# Antibody Fv mutations against the penicillinase repressor

The binder covers a short stretch of β-strand on the penicillinase repressor, together with neighbouring loops and helices. This surface, on a protein from the Terrabacteria group, mixes charged, polar and hydrophobic side chains.

Target sequence, possibly a single domain: MNYTHGSLENHIMNVVWALEEDNQDVNICVNTVLEKMNGNGSTRAYTTVKTVMDRLVNKELLTRYKIGKKFCYKSTSSRMQMGKLAIQKLASQYFRNDLGSLAKTVEKEFNQTL

Starting Fv: VH: QVQLQESGPGLVKPSETLSLTCTVSGGSIDNIVASWGWIRQPPGKGLEWIGSINFLRTTYYNPSLKSRVTISVDTSKNQFSLKMNSMTAADTAVYYCARILTLTTPKQPDIITFLVRYWGQGTLVTVSS VL: QSALTQPPSVSGAPGQRVAISCTGSSALIEGGYEVHWYQQLPRTAPKLLIYGSKLRPSGVPDRFSGSQSGTSASLVITGLQPEDEADYFCQSSESRVGRVVFGTGTKVTVL

Backbone model:
């Protein structure tokens, strides 16, 4: 897996979203994300994951709160909402704000790959 | 960390237009999860949301004020602005600019809620002849 | 147009517990609409105190807690201190119209 700066941020966001989709009331700490990313084998460093998660807080893609002495994290917007916003941005950039034209383009691409 | 500072006149005559500007520092005004808003507070009273504008420049206004309010963004100056027409004495208030985060949850992904994450220090606007 | 109702005032001596209710329609409080709380110290701007009905951001003392049940949310201050004397506002949202809705506000007095 080839992770760059933005790539690791995206991976962490997808892990956070997956955990939240499974249980909306989950408390997600750095170890929760680390374990999900790495499974049982060799692991990324805790400090690397924490640094990127705190960067995502500074970008306001995550919020951070405390339970006892431990920091926990929550996504600002769900995966679905972030997807909707990205679609609206694509429509603005390339489709003159016409979601119908965007949808038609996506439909054509899907039919070609069948 | 994002910081917000209001600027504009402290005194406006009745029937005239209020024009306020909010300067954003410590972060970009273009954030996909953020809206930028205006909130006011008459002296000794509660908070009233005026309106918000998001990164796509979609605006939302308090229905009670909608006919007289315009919110806009100047990306080149990292600023957003409020214009409110036809001011009256009832519009005398402290005006706050705000960074508003758009929140959603996975269980109800179609429900969009708002968190006023950061507030400006506020500027008193008095409407008097 | 929708209202979030709070008691106008509550009071307590230092060290005591006070609670502030925030009551609104099911569209504002149930159904996935979380409640946020702001503290406004005298002559200052409000600041975020509690979000998501119960989450405490970094830097907010743990004597502040929030909860939600039914059409009511609550902010609780334990171990009340003189610096807690302030106005407290709850806030919710109306998603379909993009509206931010504030509660009527509660003045906390420390005796």
């Amino acid at each position: 897996m080839n992770y760059t700066h933005g790539s690791l941020e995206n991976h962490i966001m997808n892990v956070v979203w997956a955990l939240e989709e499974d249980n909306q009331d989950v408390n997600i700490c750095v170890n929760t994300v680390l374990e999900k990313m790495n499974g049982n084998g060799s692991t990324r460093a805790y400090t690397t994951v924490k640094t990127v998660m705190d960067r995502l807080v500074n970008k306001e893609l995550l919020t951070r709160y405390k339970i006892g002495k431990k920091f926990c994290y929550k996504s600002t917007s769900s995966r679905m909402q972030m997807g909707k916003l990205a679609i609206q941005k694509l429509a603005s950039q390339y489709f003159r704000n016409d979601l119908g034209s965007l949808a038609k383009t996506v439909e054509k691409e899907f039919n070609q790959t069948l | 960390q994002v910081q917000l500072q209001e600027s504009g006149p402290g005194l406006v005559k009745p029937s005239e237009t209020l024009s306020l500007t909010c300067t954003v520092s410590g972060g970009s005004i273009d954030n996909i999860v953020a809206s930028w808003g205006w909130i006011r507070q008459p002296p000794g009273k509660g908070l009233e949301w005026i309106g918000s504008i998001n990164f796509l420049r979609t605006t939302y206004y308090n229905p009670s004020l909608k006919s007289r309010v315009t919110i806009s963004v100047d990306t080149s100056k990292n600023q957003f602005s409020l214009k409110m027409n036809s001011m009256t004495a009832a519009d005398t208030a402290v005006y706050y600019c705000a960074r508003i985060l758009t929140l959603t949850t996975p269980k109800q992904p179609d429900i969009i809620t708002f968190l006023v994450r950061y507030w400006g220090q506020g500027t008193l606007v008095t409407v008097s002849s | 147009q929708s209202a979030l109702t709070q008691p106008p005032s509550v009071s307590g001596a230092p060290g005591q517990r006070v609670a502030i209710s925030c009551t609104g329609s099911s569209a504002l409080i149930e159904g996935g609409y979380e409640v946020h709380w702001y503290q406004q110290l005298p002559r200052t701007a409000p600041k975020l105190l509690i979000y998501g009905s119960k989450l405490r951001p970094s830097g907010v003392p743990d004597r502040f807690s929030g909860s939600q049940s039914g059409t009511s949310a609550s902010l609780v201050i334990t171990g009340l201190q003189p610096e807690d004397e302030a106005d407290y506002f709850c806030q919710s949202s109306e998603s379909r119209v993009g509206r931010v809705v504030f509660g009527t506000g509660t003045k906390v007095t420390v005796l």

All structures and binding outcomes here are computed, and none has been tested by experiment. Binder residues carry H: (heavy chain) or L: (light chain) and are numbered sequentially along each chain. Unprefixed residues belong to the target.

At the start, CDR-H1 and CDR-H2 meet the helix bearing Leu85 and Lys89, CDR-H3 reaches Glu60, Thr76 and Gln24, and the light chain lies along the strands around Tyr65 and Lys74. In each round a script mutates the incumbent, the best design so far.

## Round 1: H:p.Pro109Val and H:p.Tyr118Glu

Both positions are in CDR-H3, where H:Pro109 grazes Ser78 and H:Tyr118 grazes Glu60. The variant is predicted to engage the target far less strongly than the incumbent.

It cannot be placed reliably on the target. A new carboxylate near Glu60 could be repelled, but the mutations are not tested separately.

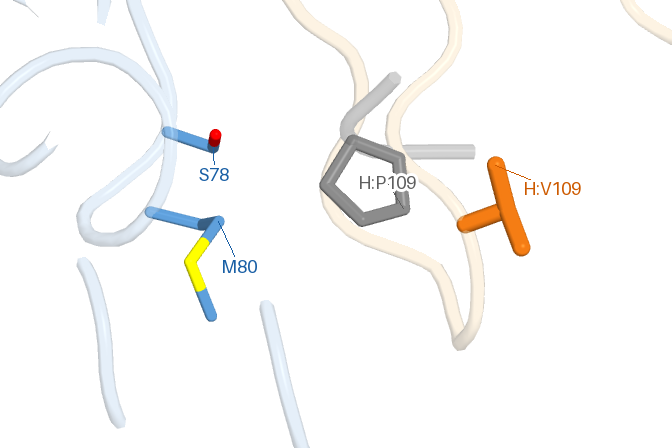
H:p.Pro109Val laid onto the earlier pose near Ser78 and Met80, with the old side chain gray, the new one orange and target residues blue. Only one of the repeated predictions is pictured each time, with dashes for its possible hydrogen bonds; only those that persist from model to model count as bonds in the text.

## Round 2: H:p.Asn31Ser, H:p.Leu101Met and L:p.Ser58Arg

H:Asn31 in CDR-H1 brushes Lys59 and Glu60, H:Leu101 in CDR-H3 rests against Glu60, and L:Ser58 in CDR-L2 skims Arg64 and Phe71. In the prediction, the set appears highly detrimental to binding.

No dependable binding mode emerges. Placing an arginine beside Arg64 is one plausible cause.

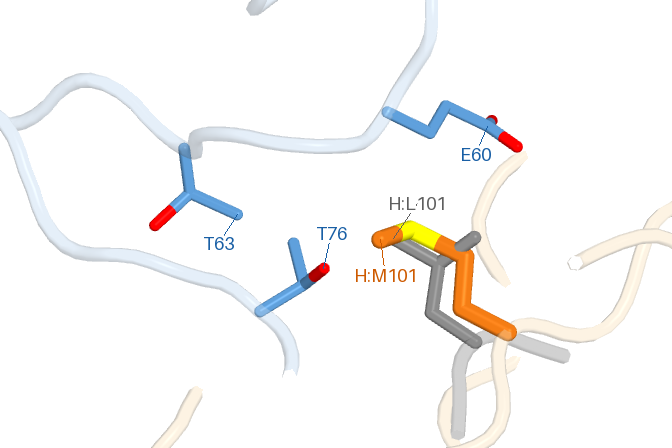
H:p.Leu101Met with Glu60, Thr63 and Thr76.

## Round 3: H:p.Lys107Leu and L:p.Tyr51Trp

H:Lys107 in CDR-H3 lies against Gln24 and hydrogen-bonds to it through its own backbone. The framework residue L:Tyr51 hydrogen-bonds to Thr63 and sits against Thr63 and Tyr65. The variant is expected to bind far less avidly than the incumbent.

Its placement is uncertain. Tryptophan is bulkier and lacks tyrosine's hydroxyl, so it may fit poorly against the strand.

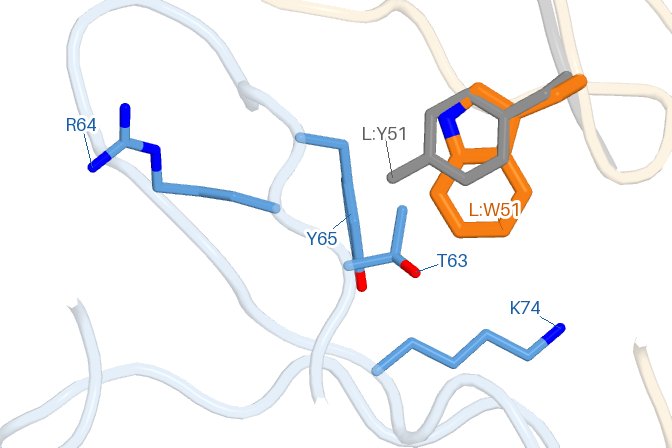
L:p.Tyr51Trp with Thr63, Arg64, Tyr65 and Lys74.

## Round 4: H:p.Val33Ser and H:p.Arg99Ser

H:Val33 in CDR-H1 contacts Glu60 and Met82, while H:Arg99 in CDR-H3 forms a salt bridge with Glu60. The modelled variant engages the target less strongly than the incumbent.

H:Ser33 keeps Glu60 but loses Met82, and H:Ser99 hardly reaches Glu60. A new hydrogen bond from H:Arg117 to the Val57 backbone apparently cannot replace the lost charge pair and hydrophobic contact.

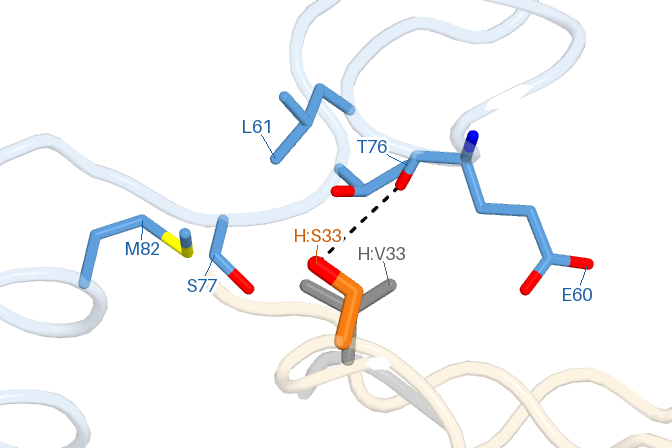
H:p.Val33Ser with Glu60, Leu61, Thr76, Ser77 and Met82.

## Round 5: H:p.Leu103Arg and H:p.Pro109Ser

In CDR-H3, H:Leu103 leans on Thr76 and H:Pro109 grazes Ser78. The pair appears detrimental to predicted binding.

H:Arg103 still meets Thr76, now joined by H:Leu101, and H:Ser109 brushes Ser78 and Gln81. However, the backbone hydrogen bond between H:Thr104 and Thr76 disappears, as does the salt bridge from L:Glu34 to Lys74. These indirect losses may explain the decline.

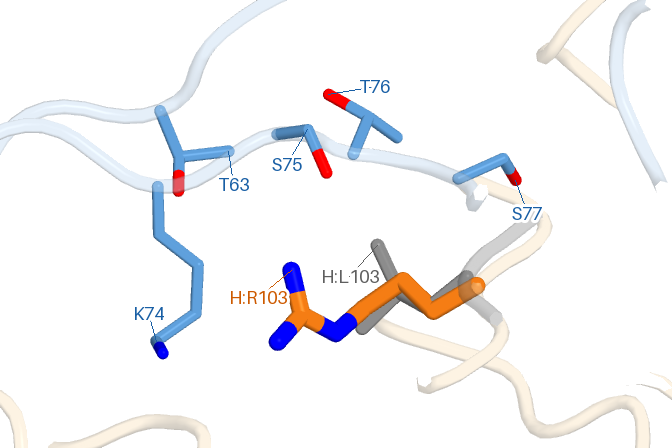
H:p.Leu103Arg with Thr63, Lys74, Ser75, Thr76 and Ser77.

## Round 6: H:p.Lys107Glu and L:p.Leu55Phe

H:Lys107 contacts Gln24, and L:Leu55 in CDR-L2 rests on Tyr65. The variant is predicted to bind much less avidly than the incumbent.

The model finds no convincing placement. Glutamate may be unwelcome near the acidic Glu20, Glu21 and Asp25, or phenylalanine may fit Tyr65 poorly.

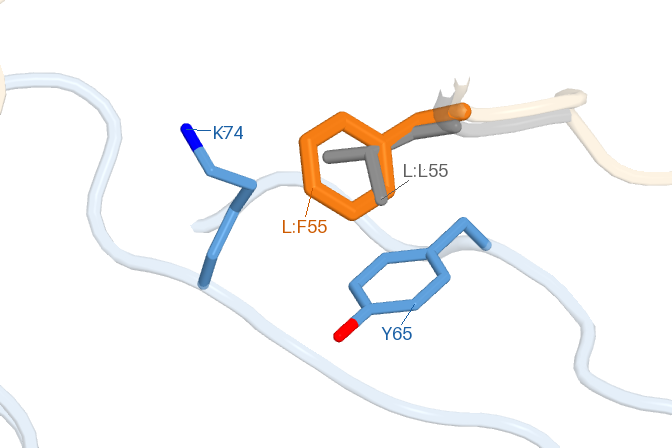
L:p.Leu55Phe with Tyr65 and Lys74.

## Round 7: H:p.Thr102Arg and H:p.Thr105Asp

In CDR-H3, the H:Thr102 backbone hydrogen-bonds to Ser77, and H:Thr105 hydrogen-bonds to Gln24. The computed variant engages the target about as strongly as the incumbent, which stays.

H:Arg102 hydrogen-bonds to Gln81 and reaches Leu85, and the H:Pro109 backbone also bonds to Gln81. H:Asp105 only skims Ser78, while H:Pro106 loses its Gln24 contact and H:Lys107 its hydrogen bond. Gains at Gln81 seem to balance losses at Gln24.

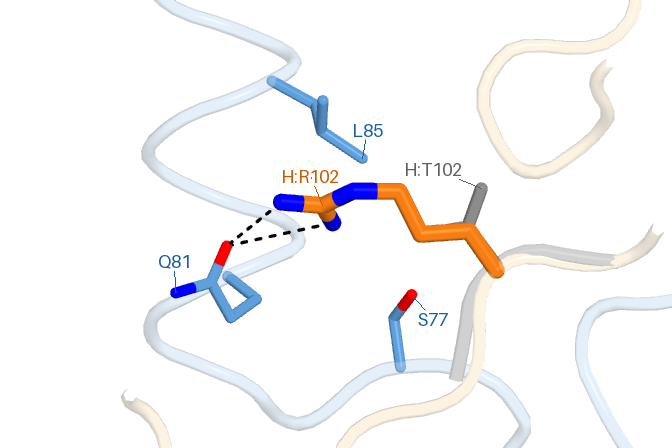
H:p.Thr102Arg with Ser77, Gln81 and Leu85.

## Round 8: H:p.Leu56Lys and L:p.Ser58Asp

H:Leu56 in CDR-H2 lies against Gln88, and L:Ser58 skims Arg64 and Phe71. The pair appears beneficial to predicted binding, and the variant becomes the incumbent.

H:Lys56 keeps the Gln88 contact. L:Asp58 forms a salt bridge with Arg64 and settles against Phe71. Charge complementarity is a likely contributor, consistent with the setback when arginine occupied this position, although neither mutation is isolated.

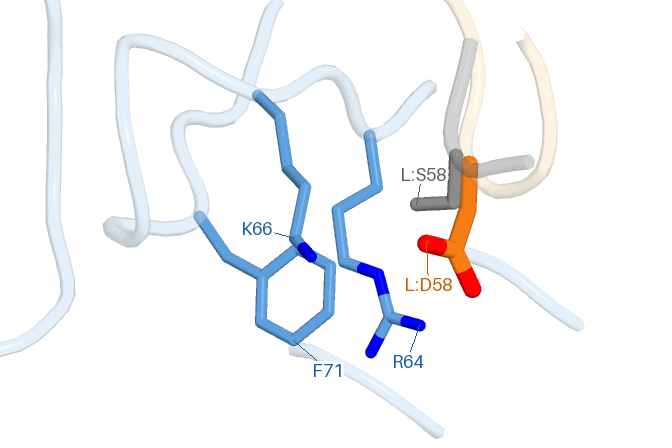
L:p.Ser58Asp with Arg64, Lys66 and Phe71.

## Round 9: H:p.Thr102Ala and H:p.Leu103Asn

H:Thr102 bonds to Ser77 through its backbone, and H:Leu103 leans on Thr76. The variant is expected to bind less avidly than the incumbent.

H:Ala102 preserves the backbone bond, but H:Asn103 only brushes Thr76 and Ser77. Losing leucine's hydrophobic contact is the more evident cost.

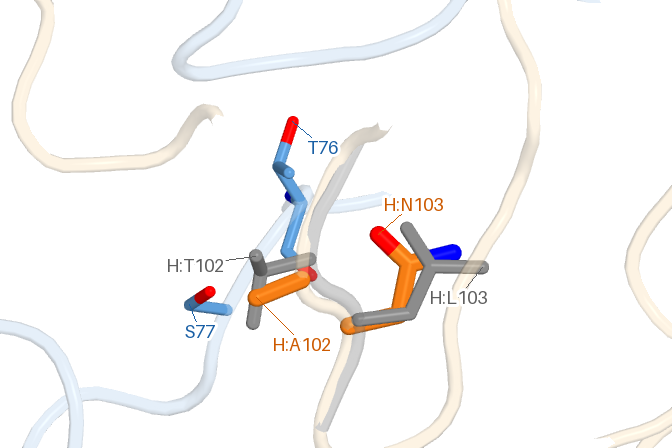
H:p.Thr102Ala and H:p.Leu103Asn with Thr76 and Ser77.

## Round 10: H:p.Leu101Phe and L:p.Leu55Arg

H:Leu101 rests against Glu60, and L:Leu55 against Tyr65. The variant is predicted to engage the target less strongly than the incumbent.

H:Phe101 extends to Thr63 and Thr76. L:Arg55 keeps Tyr65 but brings a positive charge close to Lys74, which loses its salt bridge with L:Glu34. The unfavorable electrostatics may outweigh the extra contact.

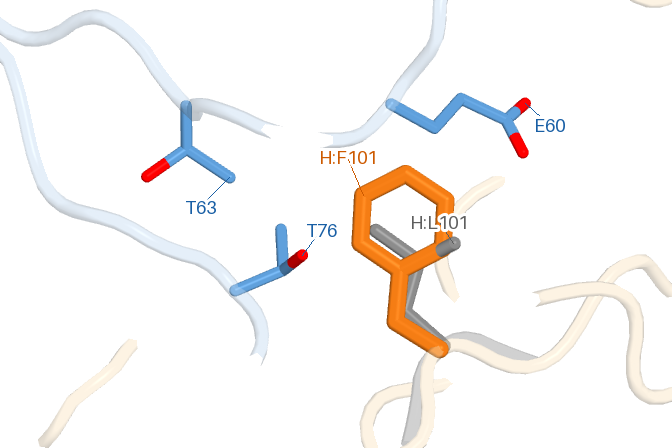
H:p.Leu101Phe with Glu60, Thr63 and Thr76.

## Round 11: H:p.Leu101Pro and L:p.Leu55Tyr

The same leucines, facing Glu60 and Tyr65 respectively, are replaced. The pair appears strongly detrimental to modelled binding.

H:Pro101 holds no lasting target contact. L:Tyr55 touches Tyr65 and Lys74, and the L:Glu34 salt bridge again disappears, though L:Lys54 gains one with Asp25. Larger residues at L:55 may crowd Lys74, and proline may distort CDR-H3.

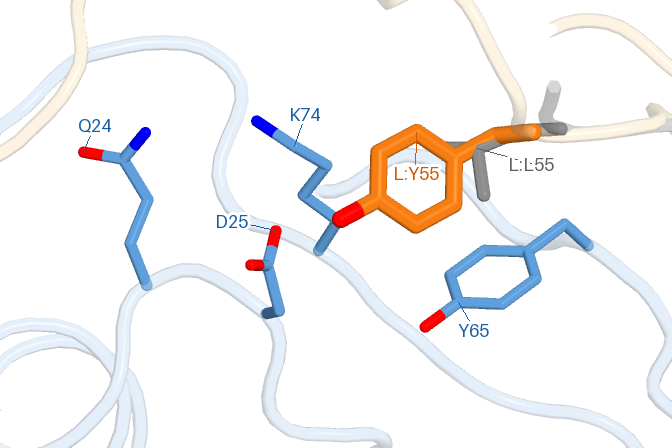
L:p.Leu55Tyr with Gln24, Asp25, Tyr65 and Lys74.

## Round 12: H:p.Leu103Tyr and L:p.Arg56Tyr

H:Leu103 contacts Thr76, and L:Arg56 in CDR-L2 shares a backbone hydrogen bond with Lys66. The variant is expected to bind far less avidly than the incumbent.

H:Tyr103 moves to Lys74, while L:Tyr56 loses the bond and merely grazes Arg64. H:Pro106 also releases Glu21, and L:Tyr51 releases Tyr65. Such scattered losses suggest that the bulky rings shift the Fv's seating.

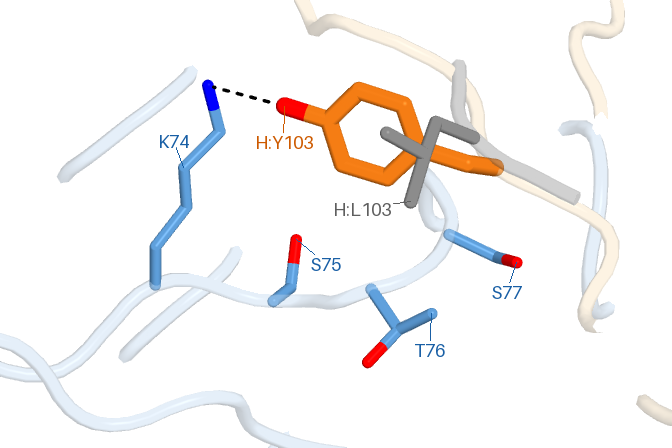
H:p.Leu103Tyr with Lys74, Ser75, Thr76 and Ser77.

## Round 13: H:p.Arg99Leu and L:p.Leu55Val

H:Arg99 supplies the salt bridge to Glu60, and L:Leu55 covers Tyr65. The variant is predicted to engage the target much less strongly than the incumbent.

No reliable complex results. Leucine, like serine earlier, cannot pair with the charge of Glu60, and valine may be too short for Tyr65.

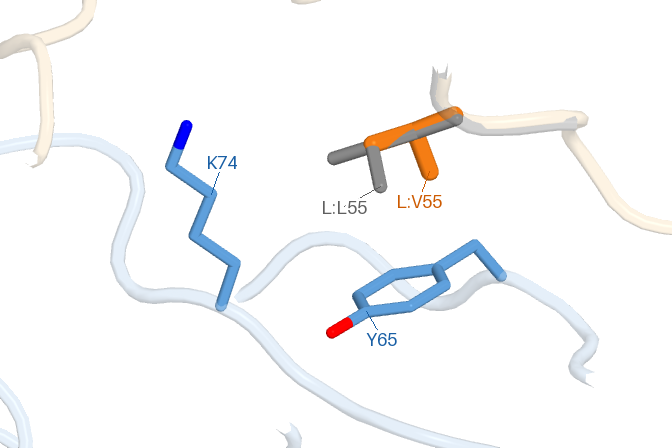
L:p.Leu55Val laid onto the earlier pose, with Tyr65 and Lys74.

## Round 14: H:p.Asn31Ser, H:p.Thr102Pro and L:p.Glu34Tyr

H:Asn31 brushes Lys59 and Glu60, the H:Thr102 backbone bonds to Ser77, and L:Glu34 in CDR-L1 forms a salt bridge with Lys74. The set appears beneficial to predicted binding, giving a new incumbent.

H:Ser31 grazes Glu60, H:Pro102 rests on Thr76, and L:Tyr34 both hydrogen-bonds to Lys74 and lies against it. H:Leu103 moves from Thr76 to Lys74. Hydrogen bonds form from H:Lys56 to Gln88 and from the H:Pro109 backbone to Gln81, while H:Val33 loses Met82 and H:Thr104 loses a bond to Ser78.

Proline may stiffen the loop, and tyrosine can suit both the amine and the hydrocarbon stem of Lys74, so the salt bridge seems replaceable. H:p.Asn31Ser is evidently tolerable here, which points toward its partners in round 2.

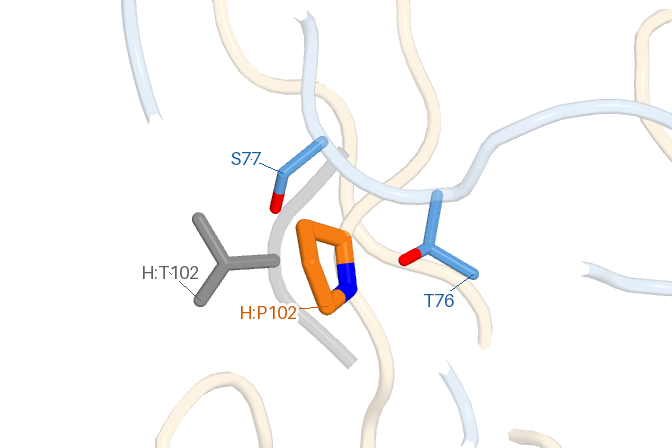
H:p.Thr102Pro with Thr76 and Ser77.

## Round 15: H:p.Trp36Ser and H:p.Pro109Asp

H:Trp36 in CDR-H1 has no persistent target contact, and the H:Pro109 backbone bonds to Gln81. The variant is expected to bind more avidly than the incumbent and replaces it.

H:Ser36 also stays off the target, while H:Asp109 meets Met80. H:Ile32 and H:Phe55 gain contact with Lys89, H:Val33 regains Met82, and H:Lys56 loses its hydrogen bond. Removing the tryptophan might let the loops resettle, but the contacts do not establish the cause.

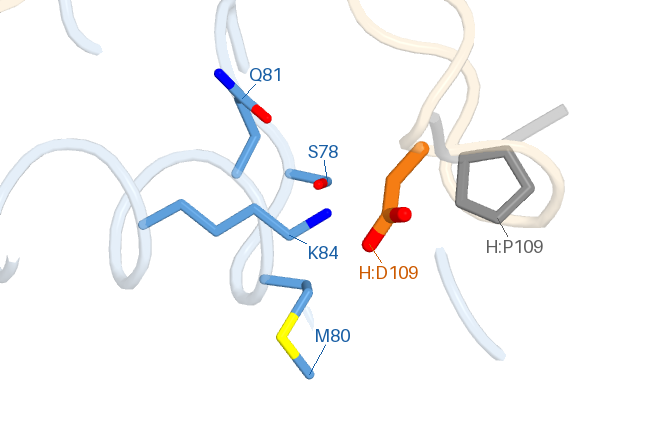
H:p.Pro109Asp with Ser78, Met80, Gln81 and Lys84.

## Resulting design

The best design combines the mutations of rounds 8, 14 and 15. Its modelled interface is confident, and its predicted binding is far better than that of the starting Fv.

Final Fv: VH: QVQLQESGPGLVKPSETLSLTCTVSGGSIDSIVASSGWIRQPPGKGLEWIGSINFKRTTYYNPSLKSRVTISVDTSKNQFSLKMNSMTAADTAVYYCARILPLTTPKQDDIITFLVRYWGQGTLVTVSS VL: QSALTQPPSVSGAPGQRVAISCTGSSALIEGGYYVHWYQQLPRTAPKLLIYGSKLRPDGVPDRFSGSQSGTSASLVITGLQPEDEADYFCQSSESRVGRVVFGTGTKVTVL

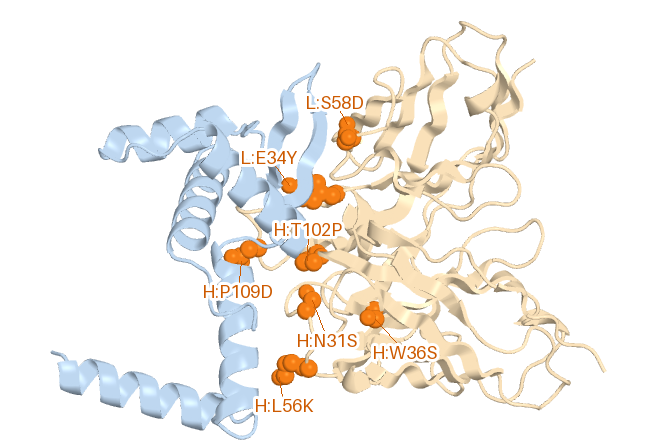
The final complex, with the target pale blue, the binder pale orange and side chains that differ from the start as orange spheres.

## What the target wants

The predictions favor complementary charges, with arginine at H:99 for Glu60 and aspartate at L:58 beside Arg64 and Lys66. The aspartate pairs with Lys66 in the final model.

Along the strands, they favor tyrosine at L:51 for Thr63 and Tyr65, tyrosine at L:34 for Lys74, and intact backbone bonds from L:Arg56 to Lys66 and H:Thr104 to Thr76. Leucine remains preferred at H:101, H:103 and L:55, while proline suits H:102 and aspartate is accommodated at H:109. Hydrophobic H:Ile32, H:Val33 and H:Phe55 cover the helix from Met82 to Lys89.

The predictions argue against positive charge near Arg64 or Lys74, removing the partner of Glu60, and replacing those leucines, even with larger residues that touch more of the target. Every round changes several residues, so these single-position preferences remain inferences.